Scientist: The target is the putative damage-inducible protein DinB from Armatimonas: MSSELELVSHNLLGNARKILRWARQLSPEQLDFTYSPSAPTARNLVIHTWQWLACDRQHIEQPDASQHALILEAPADPEALFAEFEAELDRWQALLAGLTEEKLAEPRSQFNDTSYPWSVRDAVYHMLQNVLYKLGQFSYLYYAFGLDGTAPYEAPFPNPIYKEVFGGA

The starting minibinder is: SKEEYKKFKEQLKKHMIDNLFVLAELLEYLRENGIKPFTISIIKQMIQQIMAPMAALLGDDEEVLKLLPFFWKIIDS

Backbone model:
């Protein structure tokens, strides 16, 4: 069976939900804090993750779109933003649950660039890359605020590859 | 403080390692099933995007020192 989609779903959705859960714990000051004018705030990271979730989902769902998916405008109210993010994650959960190997192989276009053909699989992994990248940036801020990031999401251990590297330790 | 920084590094380490092993499992699956080179390149980029800051921030950690050559080998294969 597709262990690929199980791992992708667990990692993509689990980490994106972690971003949302962590963002909800931040004070308004923390949500808009940055170390420098060119560095993203936690709010910016949530907005950009949400926008890319919507964009890549639209590209998966609309194979013949003549232009890139619309960049959604973020609600100013953080609770409205978080609600939109959660709703988009629910749409992604349904999207991933409906994927088949045949669907994953279907061609898609990104950025009106036809020089390298994308597949639905490529769009899914592009979104996984985006989530992991944003989570890395977010976790740096989150842990720098002294918050605990170990619950309730933890990757399962032991992993077979981890065991190979560490000799069954 | 020194203790706060140590805790920060340990939390980042666990997060990065967890993601690296998931990505390695996905990469193995993609290679074994003949998936397009572009999809494989995305996974390799994700692994590299985690490895670079891990080496920079955690390069003195014994577990990280064992992992970096292993993941470089995975990327190069």
């Amino acid at each position: 069976m597709s262990s690929e989609l199980e791992l992708v779903s667990h990692n993509l959705l689990g980490n994106a939900r972690k971003i949302l859960r962590w963002a909800r714990q931040l004070s308004p000051e923390q949500l808009d804090f940055t170390y420098s004018p060119s560095a993203p705030t936690a709010r910016n990271l949530v907005i950009h993750t949400w926008q890319w979730l919507a964009c890549d989902r639209q590209h998966i769902e609309q194979p013949d779109a003549s232009q890139h998916a619309l960049i959604l405008e973020a609600p100013a109210d953080p609770e409205a933003l978080f609600a939109e993010f959660e709703a988009e994650l629910d749409r992604w959960q349904a999207l991933l649950a409906g994927l088949t190997e045949e669907k994953l192989a279907e061609p898609r276009s990104q950025f009106n660039d036809t020089s390298y053909p994308w597949s639905v699989r490529d769009a899914v992994y592009h979104m996984l890359q985006n989530v992991l990248y944003k989570l890395g940036q977010f976790s740096y801020l989150y842990y720098a605020f002294g918050l605990d990031g170990t619950a309730p999401y933890e990757a399962p251990f032991p992993n077979p590859i981890y065991k190979e590297v560490f000799g069954g330790a | 403080s020194k203790e706060e920084y140590k805790k920060f590094k340990e939390q980042l380490k666990k997060h990065m390692i967890d993601n690296l092993f998931v990505l390695a499992e996905l990469l193995e699956y993609l290679r074994e099933n003949g998936i397009k080179p572009f999809t494989i390149s995305i996974i390799k980029q994700m692994i590299q995007q985690i490895m670079a800051p891990m080496a920079a921030l955690l390069g003195d950690d014994e577990e990280v020192l064992k992992l970096l050559p292993f993941f470089w080998k995975i990327i190069d294969s």

Colleague: All structures and binding effects here are predicted by computation, not measured in a laboratory.

Scientist: What happens with V22E and E25Q, in the binder's first helix?

Colleague: The mutant ranks better and becomes the parent sequence. Val22 only rested against the target's Asn11, whereas Glu22 hydrogen-bonds to it and to the Phe157 backbone, and also touches Leu7. Gln25 keeps the old glutamate's bond to target Asn159. The added polar bonds plausibly help, though the two mutations' effects are inseparable.

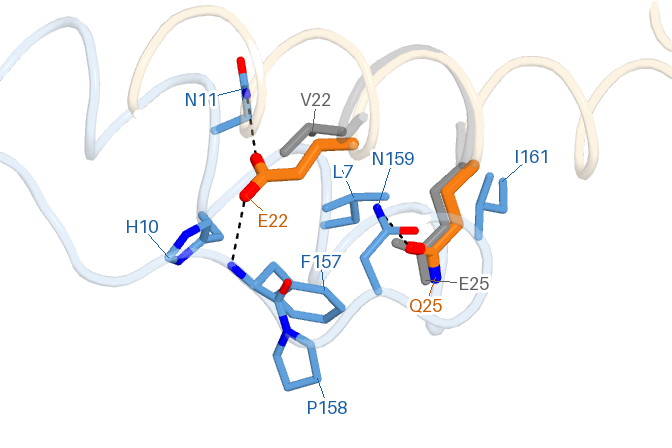
V22E and E25Q near target Leu7, Asn11, Phe157 and Asn159, with old side chains gray, new ones orange and target residues blue. These views use one predicted model apiece and draw its polar contacts as dashes; a bond that most other predictions lack is treated as absent in the text.

Scientist: And K7N with K66M?

Colleague: Predicted affinity falls. Lys7, in the first helix, had no steady partner, and asparagine only grazes the target's Asp148 and Gly149. In the third helix, Met66 still meets target Phe166 but loses lysine's hydrogen bond to the Val165 backbone, which may contribute.

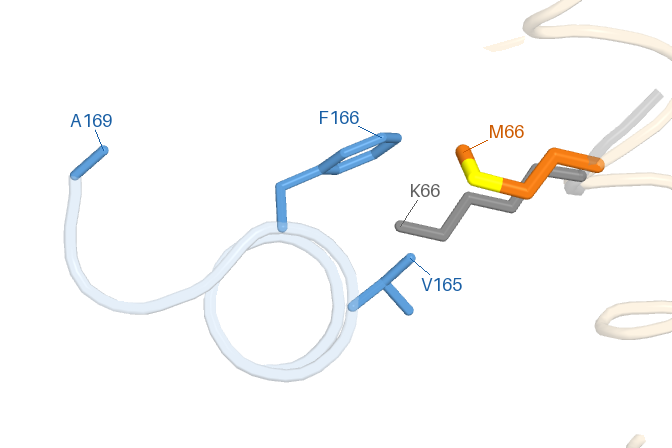
K66M beside target Val165 and Phe166.

Scientist: How does L30F fare, late in the first helix?

Colleague: It ranks far worse. Leu30 lay against the target's Tyr125, and with phenylalanine the complex cannot be modelled reliably. The rigid ring may not fit there.

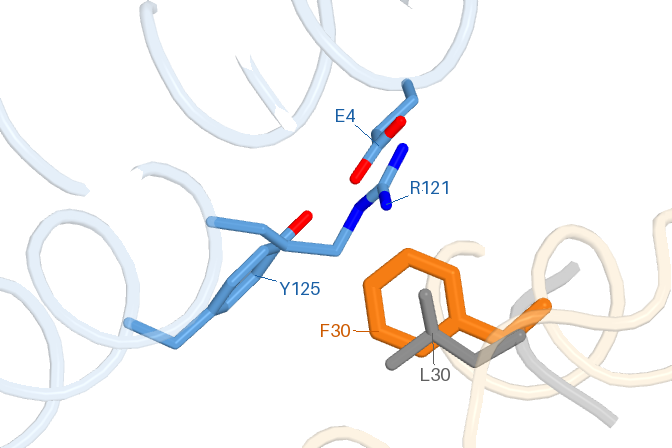
L30F with target Glu4, Arg121 and Tyr125.

Scientist: What about F21L together with F38G?

Colleague: The modelled interface deteriorates. In the first helix, Leu21 still meets the target's Ile161 and Tyr162 but no longer reaches Val165 or Phe166. In the second, Phe38 covered target Tyr116, Trp118 and Asp122, while glycine merely brushes Asp122. Either loss of aromatic packing could be responsible.

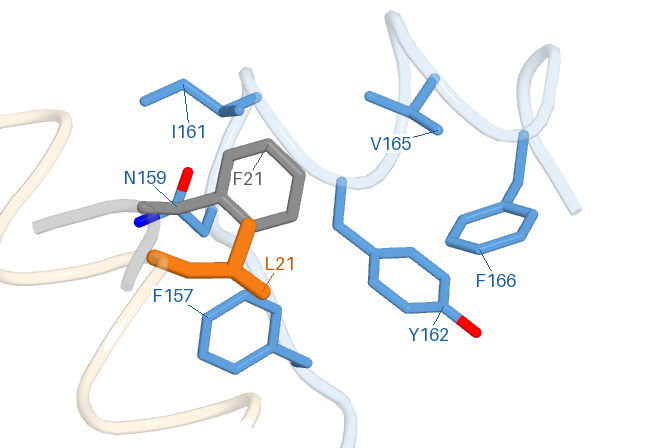
F21L among target Ile161, Tyr162, Val165 and Phe166.

Scientist: What does M46L do in the second helix?

Colleague: The modelled interaction gets much weaker. Met46 nestled among the target's Tyr125, Leu128, Gln129 and Leu132, and the leucine mutant has no dependable pose. Both side chains are hydrophobic, so I suspect leucine's particular shape.

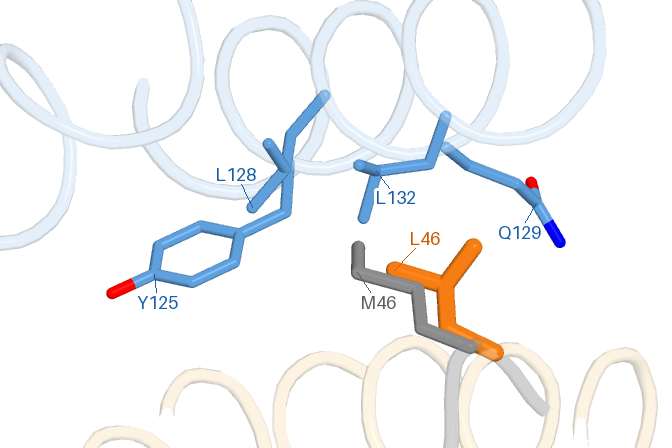
M46L with target Tyr125, Leu128, Gln129 and Leu132.

Scientist: And Q49Y, further along that helix?

Colleague: Predicted affinity drops sharply. Gln49 only skimmed the target's Gln129 and Tyr133, yet tyrosine leaves the binder's placement uncertain. Such light contacts don't explain a loss this large.

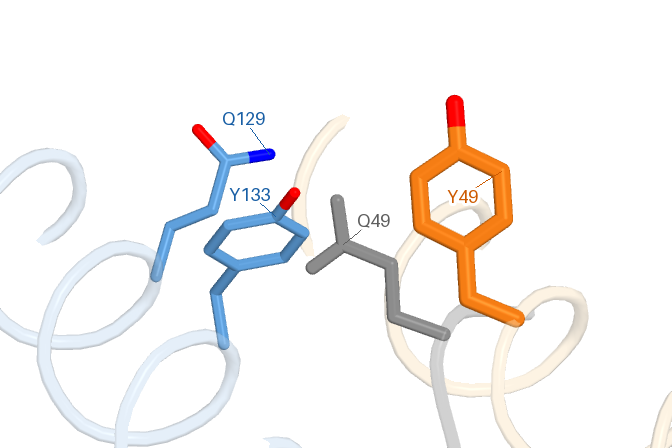
Q49Y near target Gln129 and Tyr133.

Scientist: Back in the first helix, how about Q25F?

Colleague: That one ranks worse. Phenylalanine keeps contact with the target's Leu7 and adds Phe157 and Pro160, but it cannot replace glutamine's hydrogen bond to Asn159. The extra packing apparently doesn't compensate.

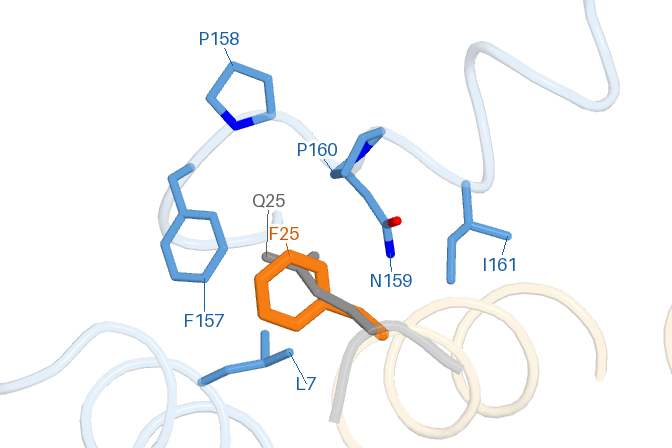
Q25F with target Leu7, Phe157, Asn159 and Pro160.

Scientist: Suppose Q11F is paired with E22T in that helix?

Colleague: The modelled interaction gets weaker. Phe11 reaches the target's Trp22 and Gly149, where glutamine hardly made contact. Thr22 still touches target Leu7 and Asn11 but lacks glutamate's hydrogen bonds, which may outweigh that gain.

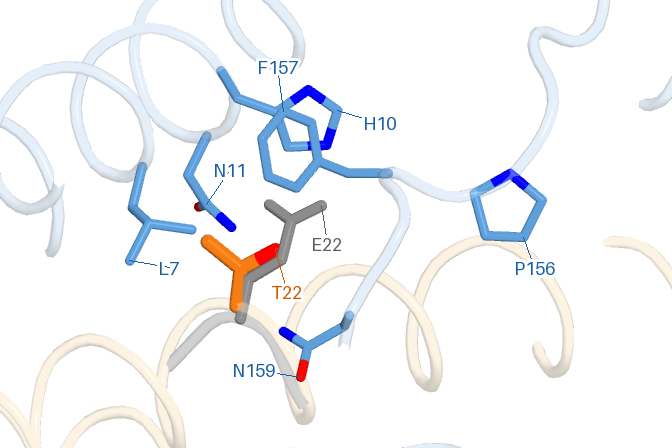
E22T near target Leu7, Asn11 and Phe157.

Scientist: What comes of K9Y with Q25G, also in the first helix?

Colleague: The mutant ranks far worse, and no trustworthy pose emerges. Lys9 had no lasting target contact. Glycine removes the side chain that met target Leu7 and Asn159, and it tends to destabilize helices. That is a plausible cause, but Tyr9 could contribute too.

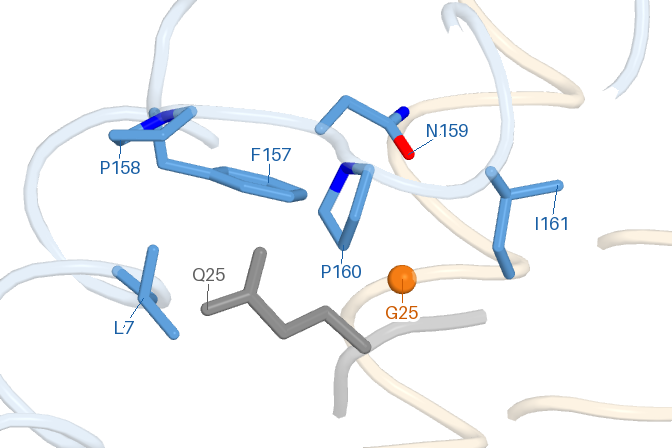
Q25G near target Leu7 and Asn159.

Scientist: And E22R alone?

Colleague: Predicted affinity falls. Arginine hydrogen-bonds to the target's His10 but gives up glutamate's bonds to Asn11 and the Phe157 backbone. The binder's Asn19 also loses its bonds to target Asn11 and Asn15. This polar patch seems to prefer glutamate's hydrogen-bond acceptors to a long, positive donor.

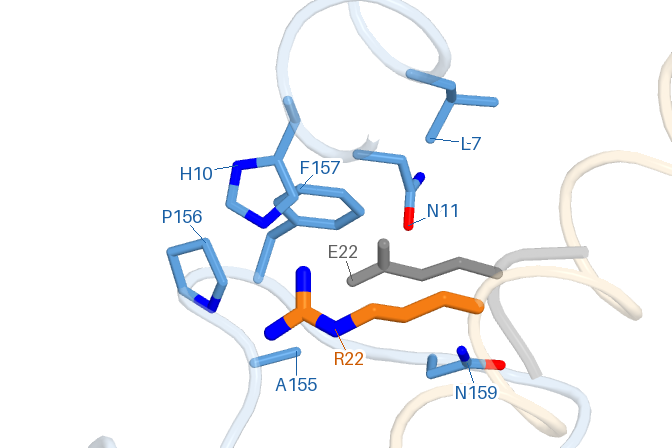
E22R with target His10, Asn11 and Phe157.

Scientist: What about F8L and L12V, early in the first helix?

Colleague: The modelled interface deteriorates. Phe8 spanned the target's Tyr142, Tyr143 and Gly149, while leucine keeps only Tyr143. Val12 also meets Tyr143, where Leu12 had just grazed Ser139. The smaller side chains may cover this aromatic surface less well.

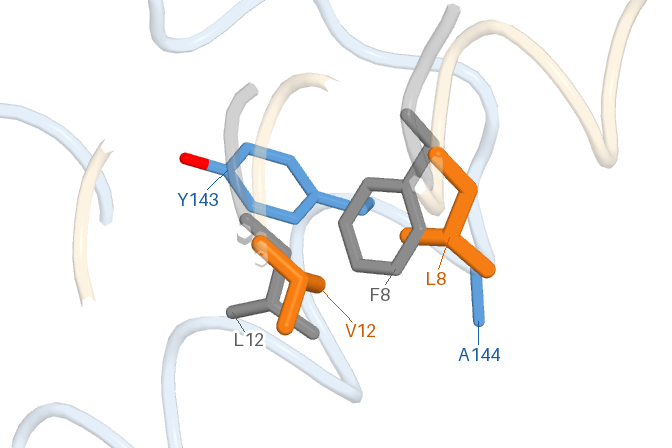
F8L and L12V near target Tyr143 and Ala144, with the old binder laid onto the new pose.

Scientist: How do T39K and I43Y fare in the second helix?

Colleague: The modelled interaction becomes far weaker. Thr39 hydrogen-bonded to the target's Asp122 and lay against Arg121 and Tyr125, with Ile43 also on Tyr125. The mutant's pose is unreliable, so crowding by either larger side chain is only a guess.

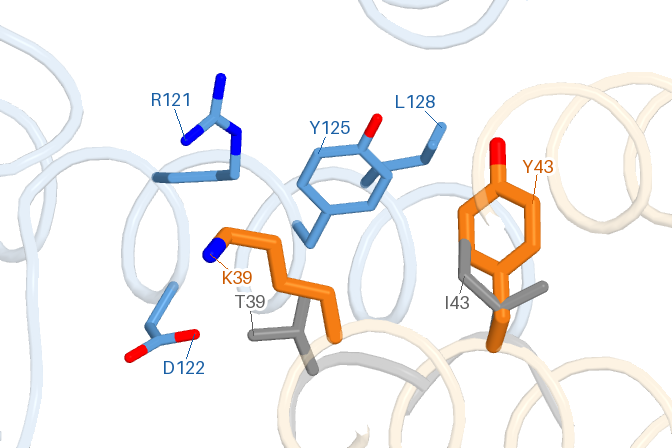
T39K and I43Y with target Arg121, Asp122 and Tyr125.

Scientist: And E4R with H15N, in the first helix?

Colleague: Predicted affinity rises, and both mutations join the parent sequence. Glu4 sat at the edge of the target's Asp148, a like charge, whereas Arg4 hydrogen-bonds to the backbone of target Gly146. The binder's new Asn15 bonds to target Lys18, replacing histidine's contacts with target Asn15, Leu135 and Tyr153. Better charge matching may help, but either mutation could account for the gain.

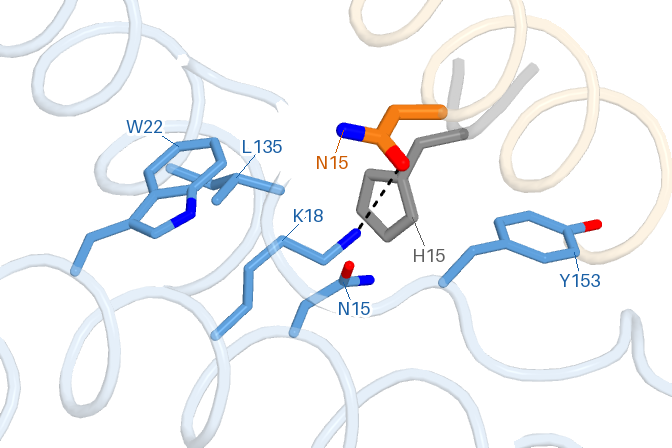
H15N among target Asn15, Lys18, Leu135 and Tyr153.

Scientist: What does T39S do?

Colleague: It ranks worse. Serine still hydrogen-bonds to the target's Asp122 and touches Tyr125, but the packing against Arg121 goes, as does the salt bridge from binder Lys36 to Asp122. Threonine's methyl group probably helps seat the second helix.

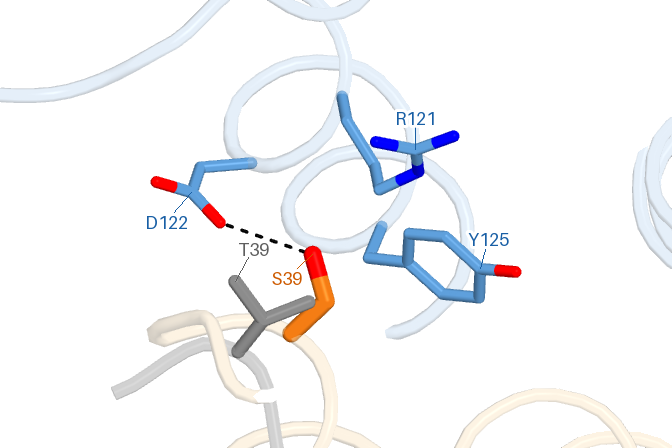
T39S with target Arg121, Asp122 and Tyr125.

Scientist: How about E22I with Q49D?

Colleague: The modelled interface deteriorates badly. Ile22 touches the target's Asn11 and Tyr153 but cannot keep glutamate's hydrogen bond to Asn11. Asp49 gains one to target Tyr133, where glutamine only skimmed Gln129. A nonpolar group in the polar patch may be costly, though the new charge at 49 could be too.

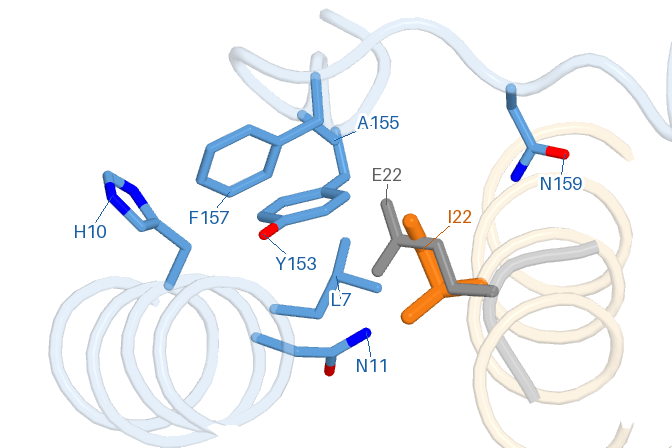
E22I near target Leu7, Asn11 and Tyr153.

Scientist: And K7L with L57W?

Colleague: Predicted affinity falls steeply. Leu7 only brushes the target's Asp148 and Thr150, much as lysine brushed Asp148. In the second helix, Trp57 rests on target Tyr140 as leucine did. These similar contacts leave the drop unexplained.

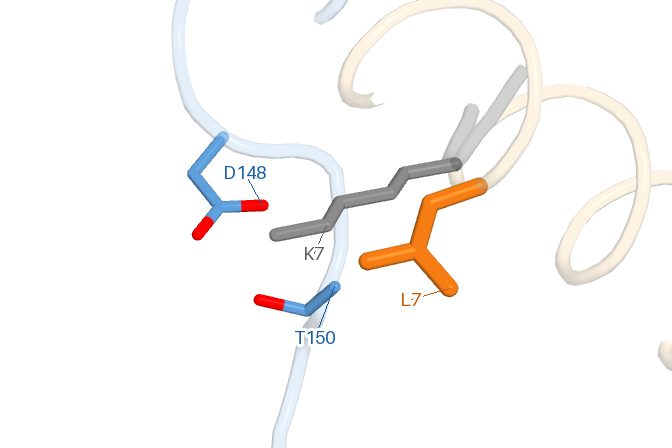
K7L near target Asp148 and Thr150.

Scientist: What happens with M46T?

Colleague: The modelled interaction gets stronger, so Thr46 enters the parent sequence. It gives up methionine's packing on the target's Tyr125 and Leu128, but hydrogen-bonds to Gln129 and touches Leu132. A compact side chain with a hydroxyl seems to suit this partly polar site, and leucine could offer no such bond.

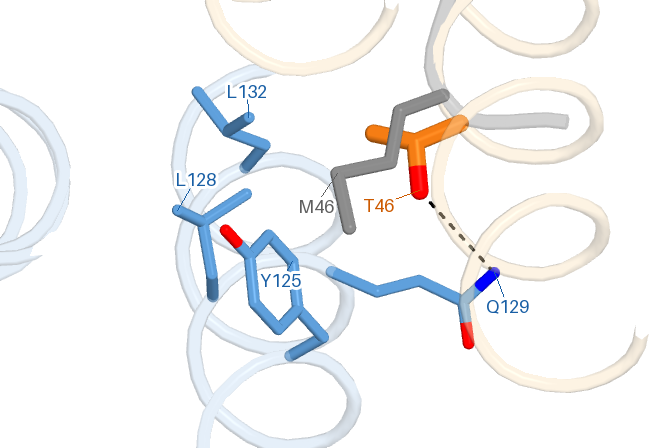
M46T with target Tyr125, Leu128, Gln129 and Leu132.

Scientist: And E22N with L30V?

Colleague: The mutant ranks far worse. Asn22 still touches the target's Leu7 and Asn11 but lacks the hydrogen bonds that glutamate makes to His10 and Asn11 in the parent sequence. Val30 scarcely reaches target Tyr125, and the bond from binder Thr46 to target Gln129 disappears. Both new side chains may be too short.

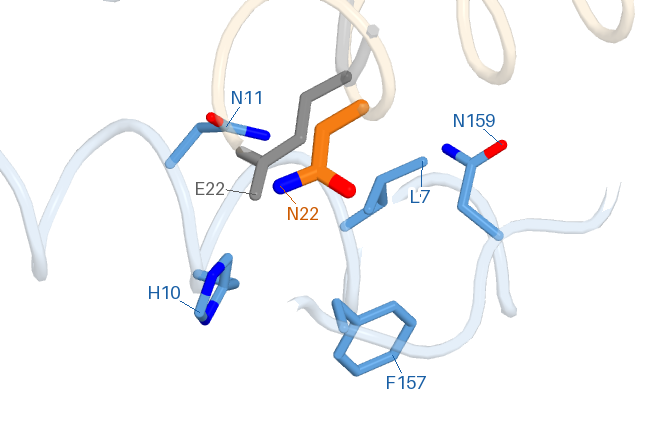
E22N near target Leu7, His10 and Asn11.

Scientist: Which design ranks best overall?

Colleague: The one carrying E4R, H15N, V22E, E25Q and M46T. It ranks far better than the start, and its interface is predicted with confidence: SKERYKKFKEQLKKNMIDNLFELAQLLEYLRENGIKPFTISIIKQTIQQIMAPMAALLGDDEEVLKLLPFFWKIIDS

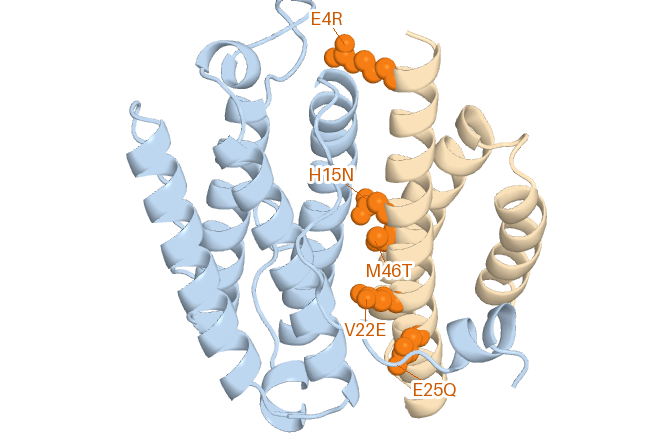
The final complex, with the target pale blue, the binder pale orange and side chains that differ from the start as orange spheres.

Scientist: So what does this target want from a binder?

Colleague: The predictions favor hydrophobic packing interspersed with well-placed hydrogen bonds. The binder's Phe8 covers target Tyr140 and Tyr143, Phe21 covers Ile161, Tyr162, Val165 and Phe166, and Phe38 lies on Tyr116. Binder Leu30 and Ile43 rest on target Tyr125. Among polar positions, the models prefer glutamate at 22 for target His10 and Asn11, glutamine at 25 for Asn159, and threonine at 39 and 46 for Asp122 and Gln129. Arginine at 4 and asparagine at 15 are favored as a pair.

The predictions argue against aromatic rings at binder positions 25, 30 and 49, arginine at 22, serine at 39 and leucine at 46. Shrinking the phenylalanines or otherwise replacing Glu22 also looks unfavorable, though that evidence comes from paired mutations.